Target, a PARP-type domain-containing protein from unclassified Candidatus Rokubacteria (the sequence may be one domain of it): MDLQALLLLIRDKLQDGRLPYESIARVWSSPSDGETCDACETRIAKDQSVTEVTLAGDSRGGAAIPFHVVCFQLWDAERRAV
Starting design, an antibody Fv with a heavy chain (HC) and a light chain (LC), each numbered sequentially from its first residue: VH: EVQLQESGPSLVKPSQTLSLTCSVTGDSITSDWISWIRKFPGNKLEYMGYIKDSGTAHYHPSLKSRISITRDTSKNQHYLQLSSVTTEDTATYYCANKFLEYWGEGTLVTVSA VL: DIVLTQSPATLSVTPGDSVSLSCRASQSVIFVLHWYQQKSHESPRLLIKYAKDLESGIPSRFSGSGSGTDFTLSINSVETEDFGMYFCQQSNNWPGTFGGGTKLEIK
Every structure and every effect on binding described here is computed, inferred from how a structure prediction model scores the interface, and none has been measured.

What happens when HC Glu101, in CDR-H3, becomes an arginine, the mutation HC E101R?

Prediction: HC E101R is expected to be a much weaker binder, so the starting design remains the best design so far. In that design, HC Glu101 forms a salt bridge with target Arg26. In the variant, the model gives no reliable placement for Arg101, so its new contacts cannot be read. The likely reason is charge: an acid that pairs with target Arg26 is replaced by a base that would repel it.

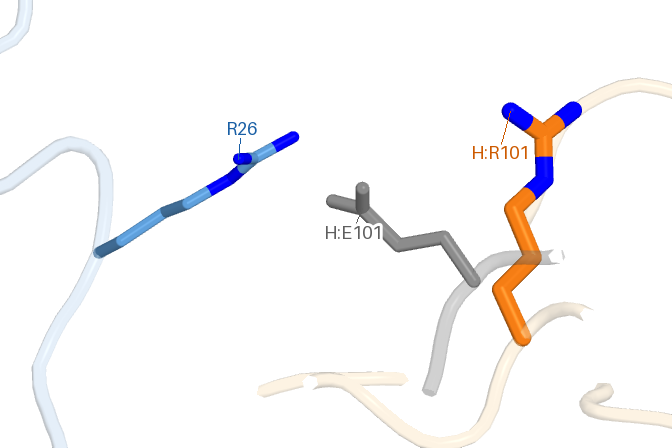
HC E101R with target Arg26; the old side chain is gray, the new one orange and the target residue blue. Here and below, any dashes link polar atoms that lie close in one sampled model; the text follows the consensus of the predictions, so the two can differ.

LC Asn92 sits in CDR-L3. How does the mutation LC N92L, which swaps a polar side chain for a greasy one, affect the design?

Prediction: LC N92L outperforms its parent in silico and becomes the best design so far. The backbone of residue 92 hydrogen-bonds to target Ser29 both before and after, so that contact does not depend on the side chain. What is new is packing of Leu92 against target Phe72. A hydrophobic side chain meeting an aromatic one probably accounts for the gain.

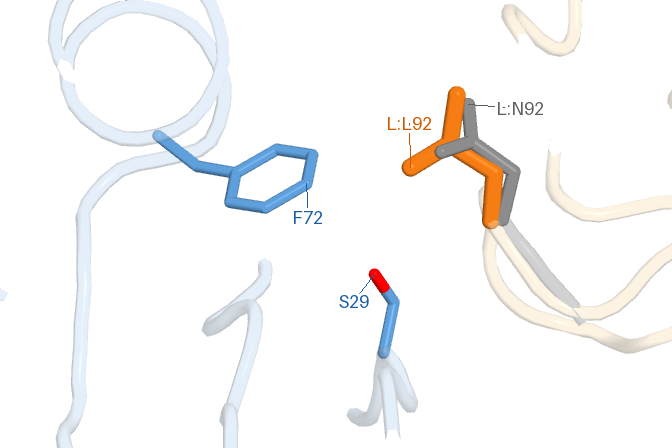
LC N92L with target Ser29 and Phe72.

With LC Leu92 carried forward, HC Lys98 in CDR-H3 is changed to asparagine, HC K98N. Is the shorter, uncharged side chain tolerated?

Prediction: HC K98N is expected to be a weaker binder, and the best design so far is unchanged. Lys98 lies against target Trp28, while Asn98 only grazes it. The variant also loses a close approach between two positive charges, LC Lys49 and target Arg26, which might have been expected to help. The shorter side chain's poorer cover of target Trp28 is a plausible cause of the decline.

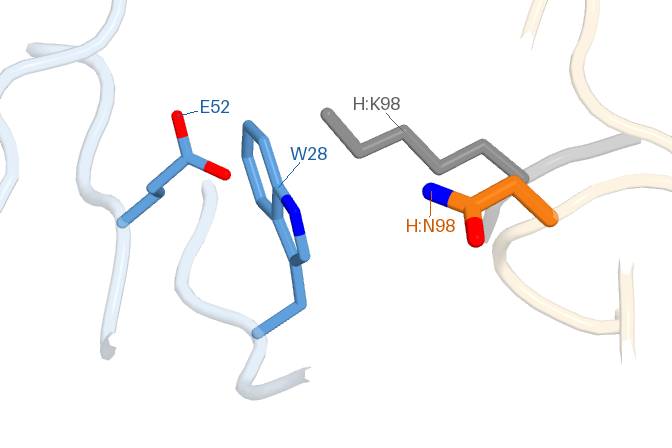
HC K98N with target Trp28 and Glu52.

LC Phe31 is an aromatic residue in CDR-L1. What does the mutation LC F31K do?

Prediction: LC F31K is predicted to be strongly deleterious and is not kept. Phe31 packs against target Ile24, Val27 and Phe72. Lys31 shows none of that packing and instead lies near target Arg79 and Arg80, which carry the same charge. Losing a hydrophobic contact and gaining a repulsion would both be expected to hurt.

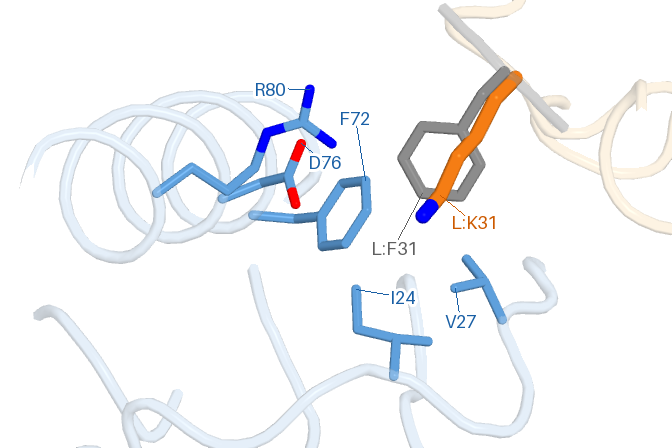
LC F31K with target Ile24, Val27, Phe72, Asp76 and Arg80.

Would a side chain that stays hydrophobic but gives up the ring do better at the same position, as in LC F31L?

Prediction: LC F31L underperforms by a wide margin in silico, and the best design so far stands. Phe31's packing on target Ile24, Val27 and Phe72 disappears, and Leu31 makes no lasting contact with the target. Being hydrophobic is apparently not enough here; the size and aromatic character of phenylalanine seem to matter.

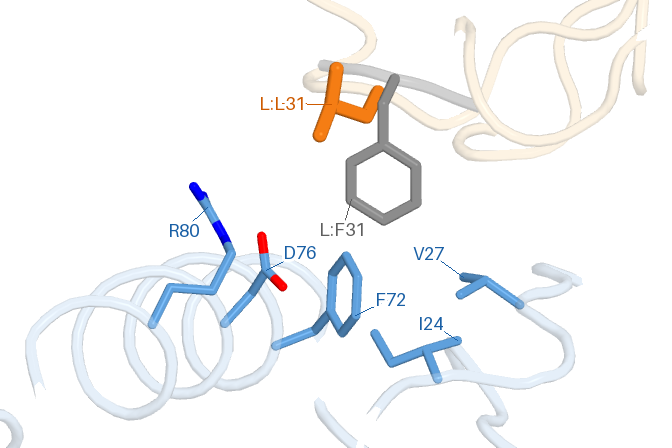
LC F31L with target Ile24, Val27, Phe72, Asp76 and Arg80.

Arginine is longer than leucine and, like lysine, positively charged. What is the effect of LC F31R?

Prediction: LC F31R is predicted to impair binding, though less severely than the lysine or leucine variant, and it is set aside. Once more the packing on target Ile24, Val27 and Phe72 is gone, and Arg31 sits close to the like charges of target Arg79 and Arg80. Lost aromatic packing and charge repulsion fit the decline, but the contacts do not show why arginine fares less badly than lysine.

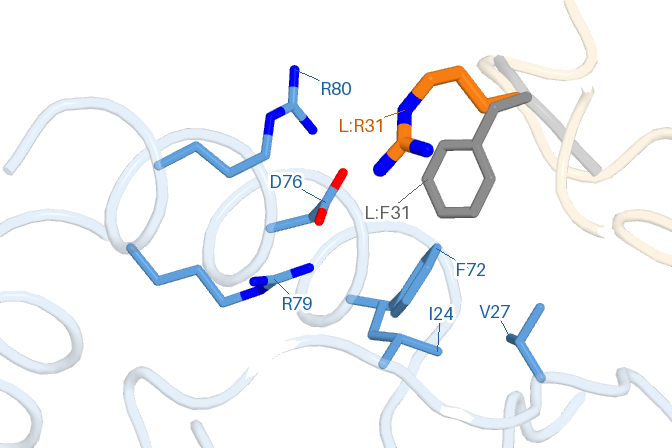
LC F31R with target Ile24, Val27, Phe72, Asp76, Arg79 and Arg80.

LC Tyr50, in CDR-L2, is both aromatic and polar. Can a lysine stand in for it, as in LC Y50K?

Prediction: LC Y50K is predicted to be neutral, so the best design so far keeps its tyrosine. Tyr50 packs on target Arg26 and Val27, and its side chain hydrogen-bonds to the backbone of target Val27. Lys50 finds substitutes: side-chain hydrogen bonds to the backbone of target Ile24 and Ala25, and packing on Ile24 and Val27. Nearby, LC Phe31 gains a contact with target Asp76 but loses one with Val27, and LC Lys49 now packs on target Arg26. Exchanging one set of polar and packing contacts for another may explain the even result.

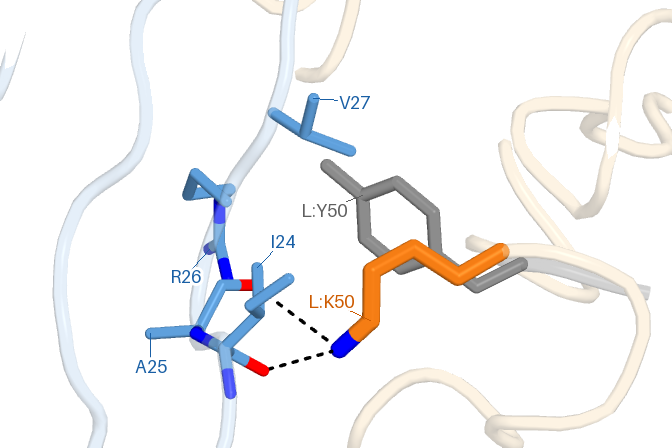
LC Y50K with target Ile24, Ala25, Arg26 and Val27.

Back in CDR-H3, what if HC Lys98 is replaced by a hydrophobic residue, HC K98L?

Prediction: HC K98L comes out about level with the best design so far, which is retained. Leu98 still packs on target Trp28, as Lys98 does, and the close approach of LC Lys49 to target Arg26 is lost. Preserved packing is a reasonable explanation, and it suggests that the positive charge at HC 98 is not essential.

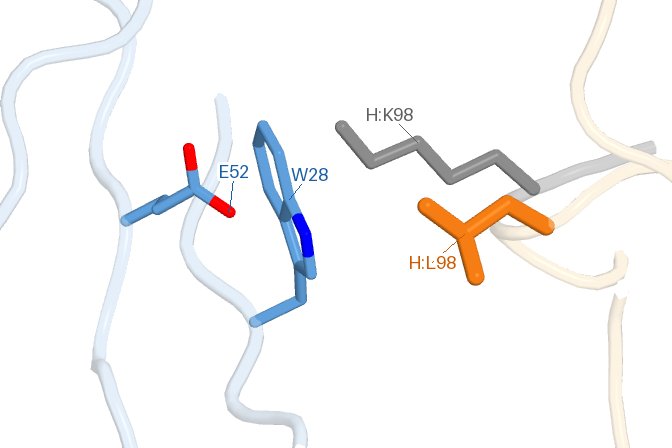
HC K98L with target Trp28 and Glu52.

HC His58 lies in CDR-H2. What follows from HC H58L, which removes its polar ring?

Prediction: HC H58L is expected to be a weaker binder and is not carried forward. His58 packs on target Pro31 and hydrogen-bonds to target Asp33; Leu58 keeps only the packing. Elsewhere, HC Tyr50 loses its packing on target Ser30 and HC Lys52 its salt bridge with Asp33, while the backbones of LC Ser91 and Trp94 gain hydrogen bonds to Ser29. The close like charges of LC Lys49 and target Arg26 also separate. Weaker polar and charged contacts with target Asp33 are the likeliest cause.

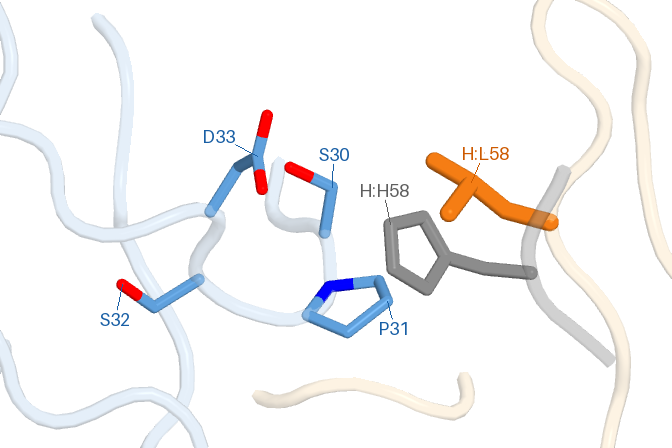
HC H58L with target Ser30, Pro31, Ser32 and Asp33.

LC Val32 is a small hydrophobic residue in CDR-L1. What does a long, charged replacement do, in LC V32K?

Prediction: LC V32K is predicted to be highly deleterious, and the best design so far does not change. Val32 packs on target Val27. The model does not place Lys32 with any confidence, so there are no new contacts to interpret. Putting a charge where two hydrophobic side chains meet is a probable reason for the loss.

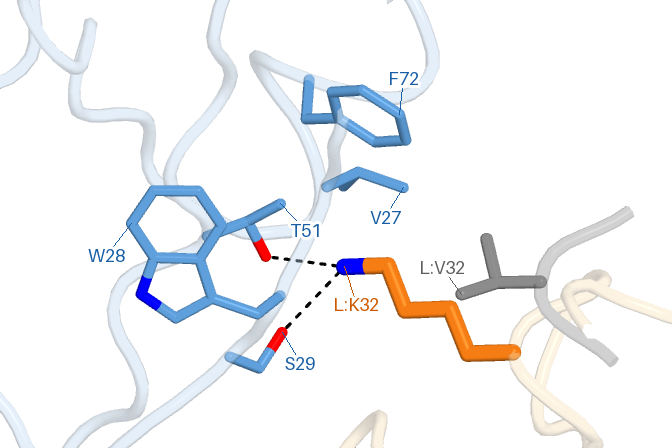
LC V32K with target Val27, Trp28, Ser29, Thr51 and Phe72.

The mutation LC Y50F strips only the hydroxyl group from LC Tyr50. How much does that small change matter?

Prediction: LC Y50F underperforms badly in silico, and tyrosine stays. Phe50 still packs on target Arg26 and Val27, just as Tyr50 does, but the side-chain hydrogen bond to the backbone of target Val27 is gone. That lost polar contact is the natural suspect, particularly as the lysine variant, which keeps hydrogen bonds to the target's backbone, holds level.

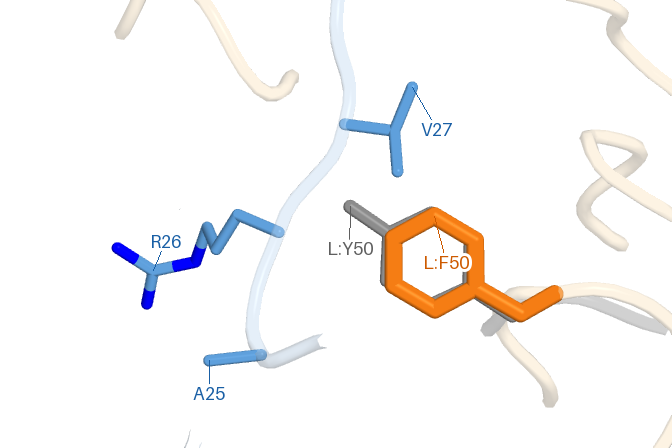
LC Y50F with target Ala25, Arg26 and Val27.

LC Ile30, in CDR-L1, is a bulky hydrophobic residue. What happens if its side chain is removed altogether, in LC I30G?

Prediction: LC I30G is predicted to improve binding, and it joins LC Leu92 in the best design so far. Ile30 packs on target Phe72 and Gln73, while Gly30 has little more than a brush with Gln73. Its neighbors take over: LC Ser28 hydrogen-bonds to Gln73, LC Phe31 packs on Asp76 and LC Val32 packs on Phe72. In exchange, HC His58 loses its hydrogen bond to Asp33, and the backbone of LC Leu92 its bond to Ser29. Perhaps the smaller residue leaves room for those neighboring contacts.

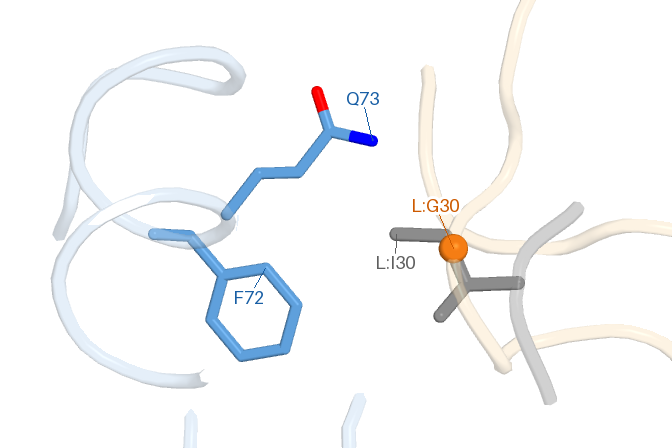
LC I30G with target Phe72 and Gln73.

LC Leu92 is now part of the design. Is a larger, aromatic side chain better still, as in LC L92F?

Prediction: LC L92F is expected to be a weaker binder, so leucine is kept. Leu92 packs on target Thr51, Val69, Phe72 and Gln73, with a backbone hydrogen bond to Thr51. Phe92 retains all of that packing except Thr51, and its backbone bonds to Ser29 instead. HC His58 regains its hydrogen bond to Asp33, but the contacts of LC Ser28 with Gln73, Phe31 with Asp76 and Val32 with Phe72 all vanish. The bulk of phenylalanine may disturb these neighbors.

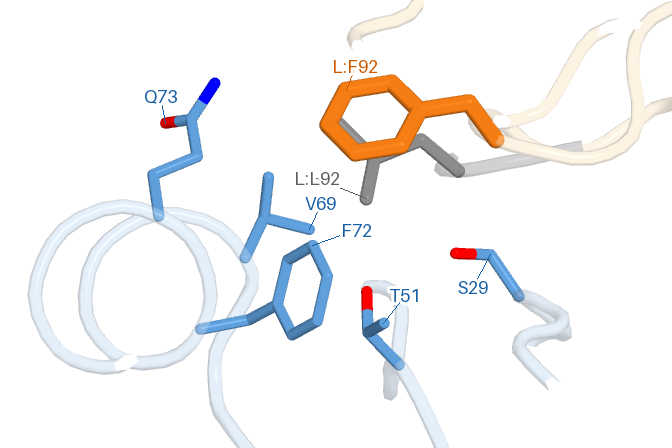
LC L92F with target Ser29, Thr51, Val69, Phe72 and Gln73.

HC Tyr50, in CDR-H2, is a different residue from LC Tyr50. What does HC Y50H do?

Prediction: HC Y50H is predicted to be beneficial and is carried forward with LC Leu92 and Gly30. The residue itself has only marginal contact with the target, Tyr50 with Ser30 and Pro31, His50 with Ser30. The changes lie around it: HC His58 hydrogen-bonds to target Asp33 and LC Trp94 packs on Ser49, while HC Trp33 lets go of Trp28. The smaller ring may allow this rearrangement, but the contacts do not settle the cause.

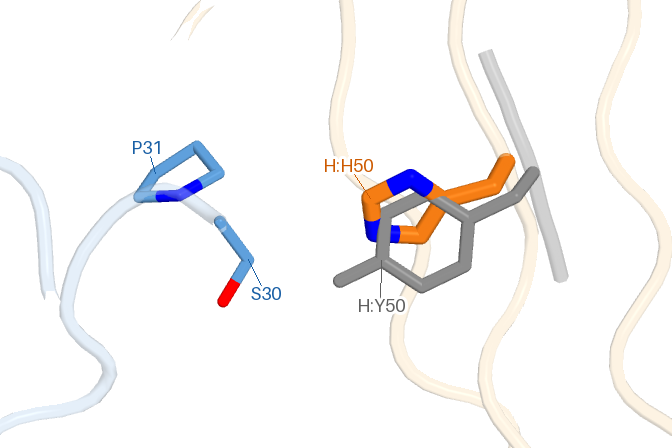
HC Y50H with target Ser30 and Pro31.

In this updated design, could a large aromatic residue at HC 98 make more of the target's tryptophan, as in HC K98W?

Prediction: HC K98W is predicted to impair binding, and lysine remains. Trp98 packs on target Trp28, as Lys98 does, and HC Trp33 recovers its own packing there. The close like charges of LC Lys49 and target Arg26 are no longer present. Nothing in these contacts explains the decline, so packing on target Trp28 is evidently not the whole story.

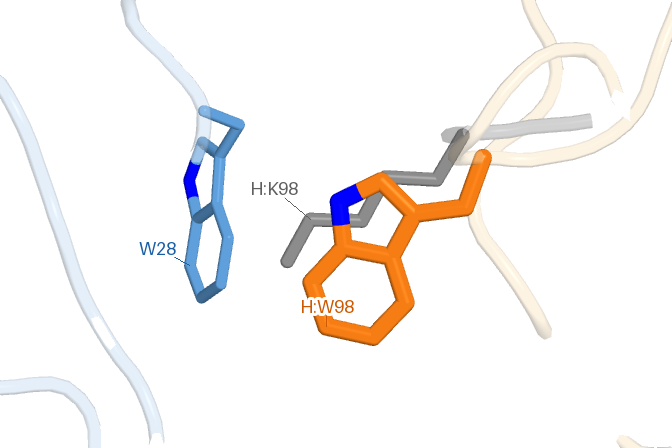
HC K98W with target Trp28.

LC Ser28, in CDR-L1, is small and polar. Does adding a negative charge, LC S28D, change much?

Prediction: LC S28D is predicted to be neutral, and serine is retained. Both residues hydrogen-bond to target Gln73 through the backbone and through the side chain. Since both side chains are polar, the unchanged contacts fit the unchanged forecast.

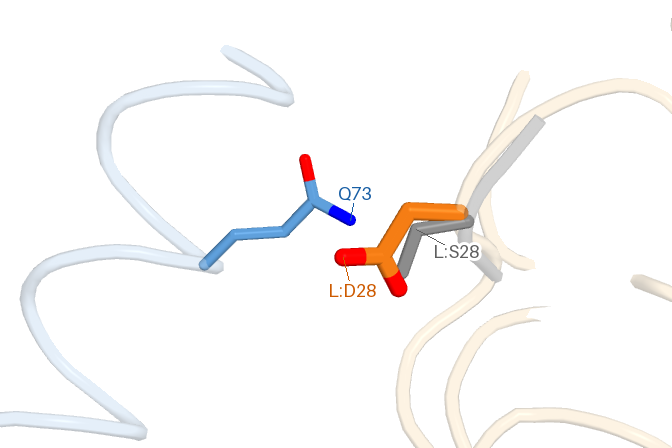
LC S28D with target Gln73.

What if LC Leu92 gives way to a positively charged side chain, LC L92K?

Prediction: LC L92K is expected to be a far weaker binder, and the best design so far keeps leucine. Leu92 packs on target Val69, Phe72 and Gln73, but Lys92 holds on only to Phe72, and its backbone hydrogen bond moves from Thr51 to Ser29. LC Ser28 loses its hydrogen bonds to Gln73 and LC Phe31 its contact with Asp76. A new salt bridge between HC Lys52 and target Glu35 does not make up for this. A charged side chain probably suits this largely hydrophobic contact poorly.

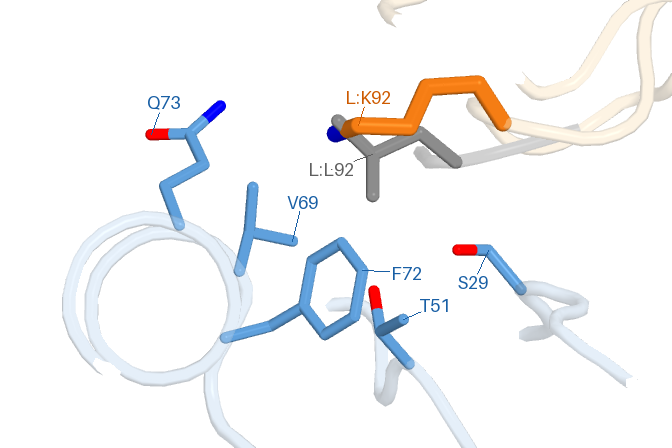
LC L92K with target Ser29, Thr51, Val69, Phe72 and Gln73.

Does LC 28 need a polar side chain at all? The mutation LC S28L puts the question.

Prediction: LC S28L performs about as well as its parent in silico, so serine stays. Leu28 gives up the side-chain hydrogen bond to target Gln73 but keeps the one made by its backbone, and HC Trp33 packs on Trp28 again. The surviving backbone contact may be enough, which would make the side chain here largely optional.

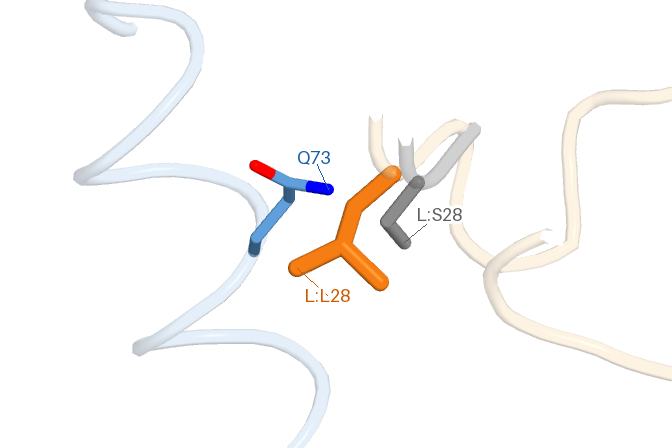
LC S28L with target Gln73.

The overall best design therefore carries LC N92L, LC I30G and HC Y50H, and is predicted to be a far stronger binder than the starting design: VH: EVQLQESGPSLVKPSQTLSLTCSVTGDSITSDWISWIRKFPGNKLEYMGHIKDSGTAHYHPSLKSRISITRDTSKNQHYLQLSSVTTEDTATYYCANKFLEYWGEGTLVTVSA VL: DIVLTQSPATLSVTPGDSVSLSCRASQSVGFVLHWYQQKSHESPRLLIKYAKDLESGIPSRFSGSGSGTDFTLSINSVETEDFGMYFCQQSLNWPGTFGGGTKLEIK

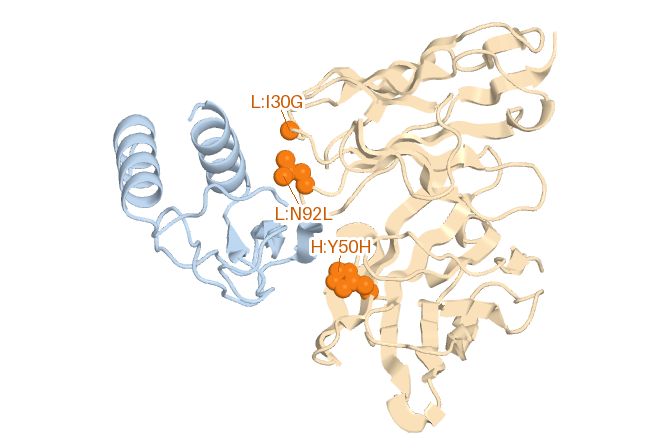
The whole final complex, with the target in pale blue, the binder in pale orange and the side chains that differ from the start as orange spheres.

What, then, does this target want from a binder? The predictions favor a hydrophobic light-chain surface facing target Ile24, Val27, Val69 and Phe72. LC 31 calls for phenylalanine, since leucine, lysine and arginine all lose its packing. LC 92 favors leucine over asparagine, phenylalanine or lysine, and LC 32 favors valine over lysine, the only alternative tried. At LC 50, the side chain should hydrogen-bond to the target's backbone: tyrosine and lysine do, while phenylalanine does not and fares far worse.

On the heavy chain, the predictions favor an acid at HC 101 to pair with target Arg26, and histidine at HC 58 to reach Asp33. HC 98 accepts lysine or leucine against target Trp28, but not asparagine or tryptophan. Glycine at LC 30 and histidine at HC 50 are favored too, though mostly through shifts in neighboring contacts, so their causes are less certain. LC 28 tolerates serine, aspartate or leucine.

The main things to avoid are positive charge at LC 31, near target Arg79 and Arg80, or at HC 101, facing Arg26, and lysine within the hydrophobic contacts at LC 32 and LC 92. This is no blanket ban on lysine, as LC 50 shows. Nor does more bulk guarantee more binding: the larger aromatic residues tried at LC 92 and HC 98 are both predicted to do worse.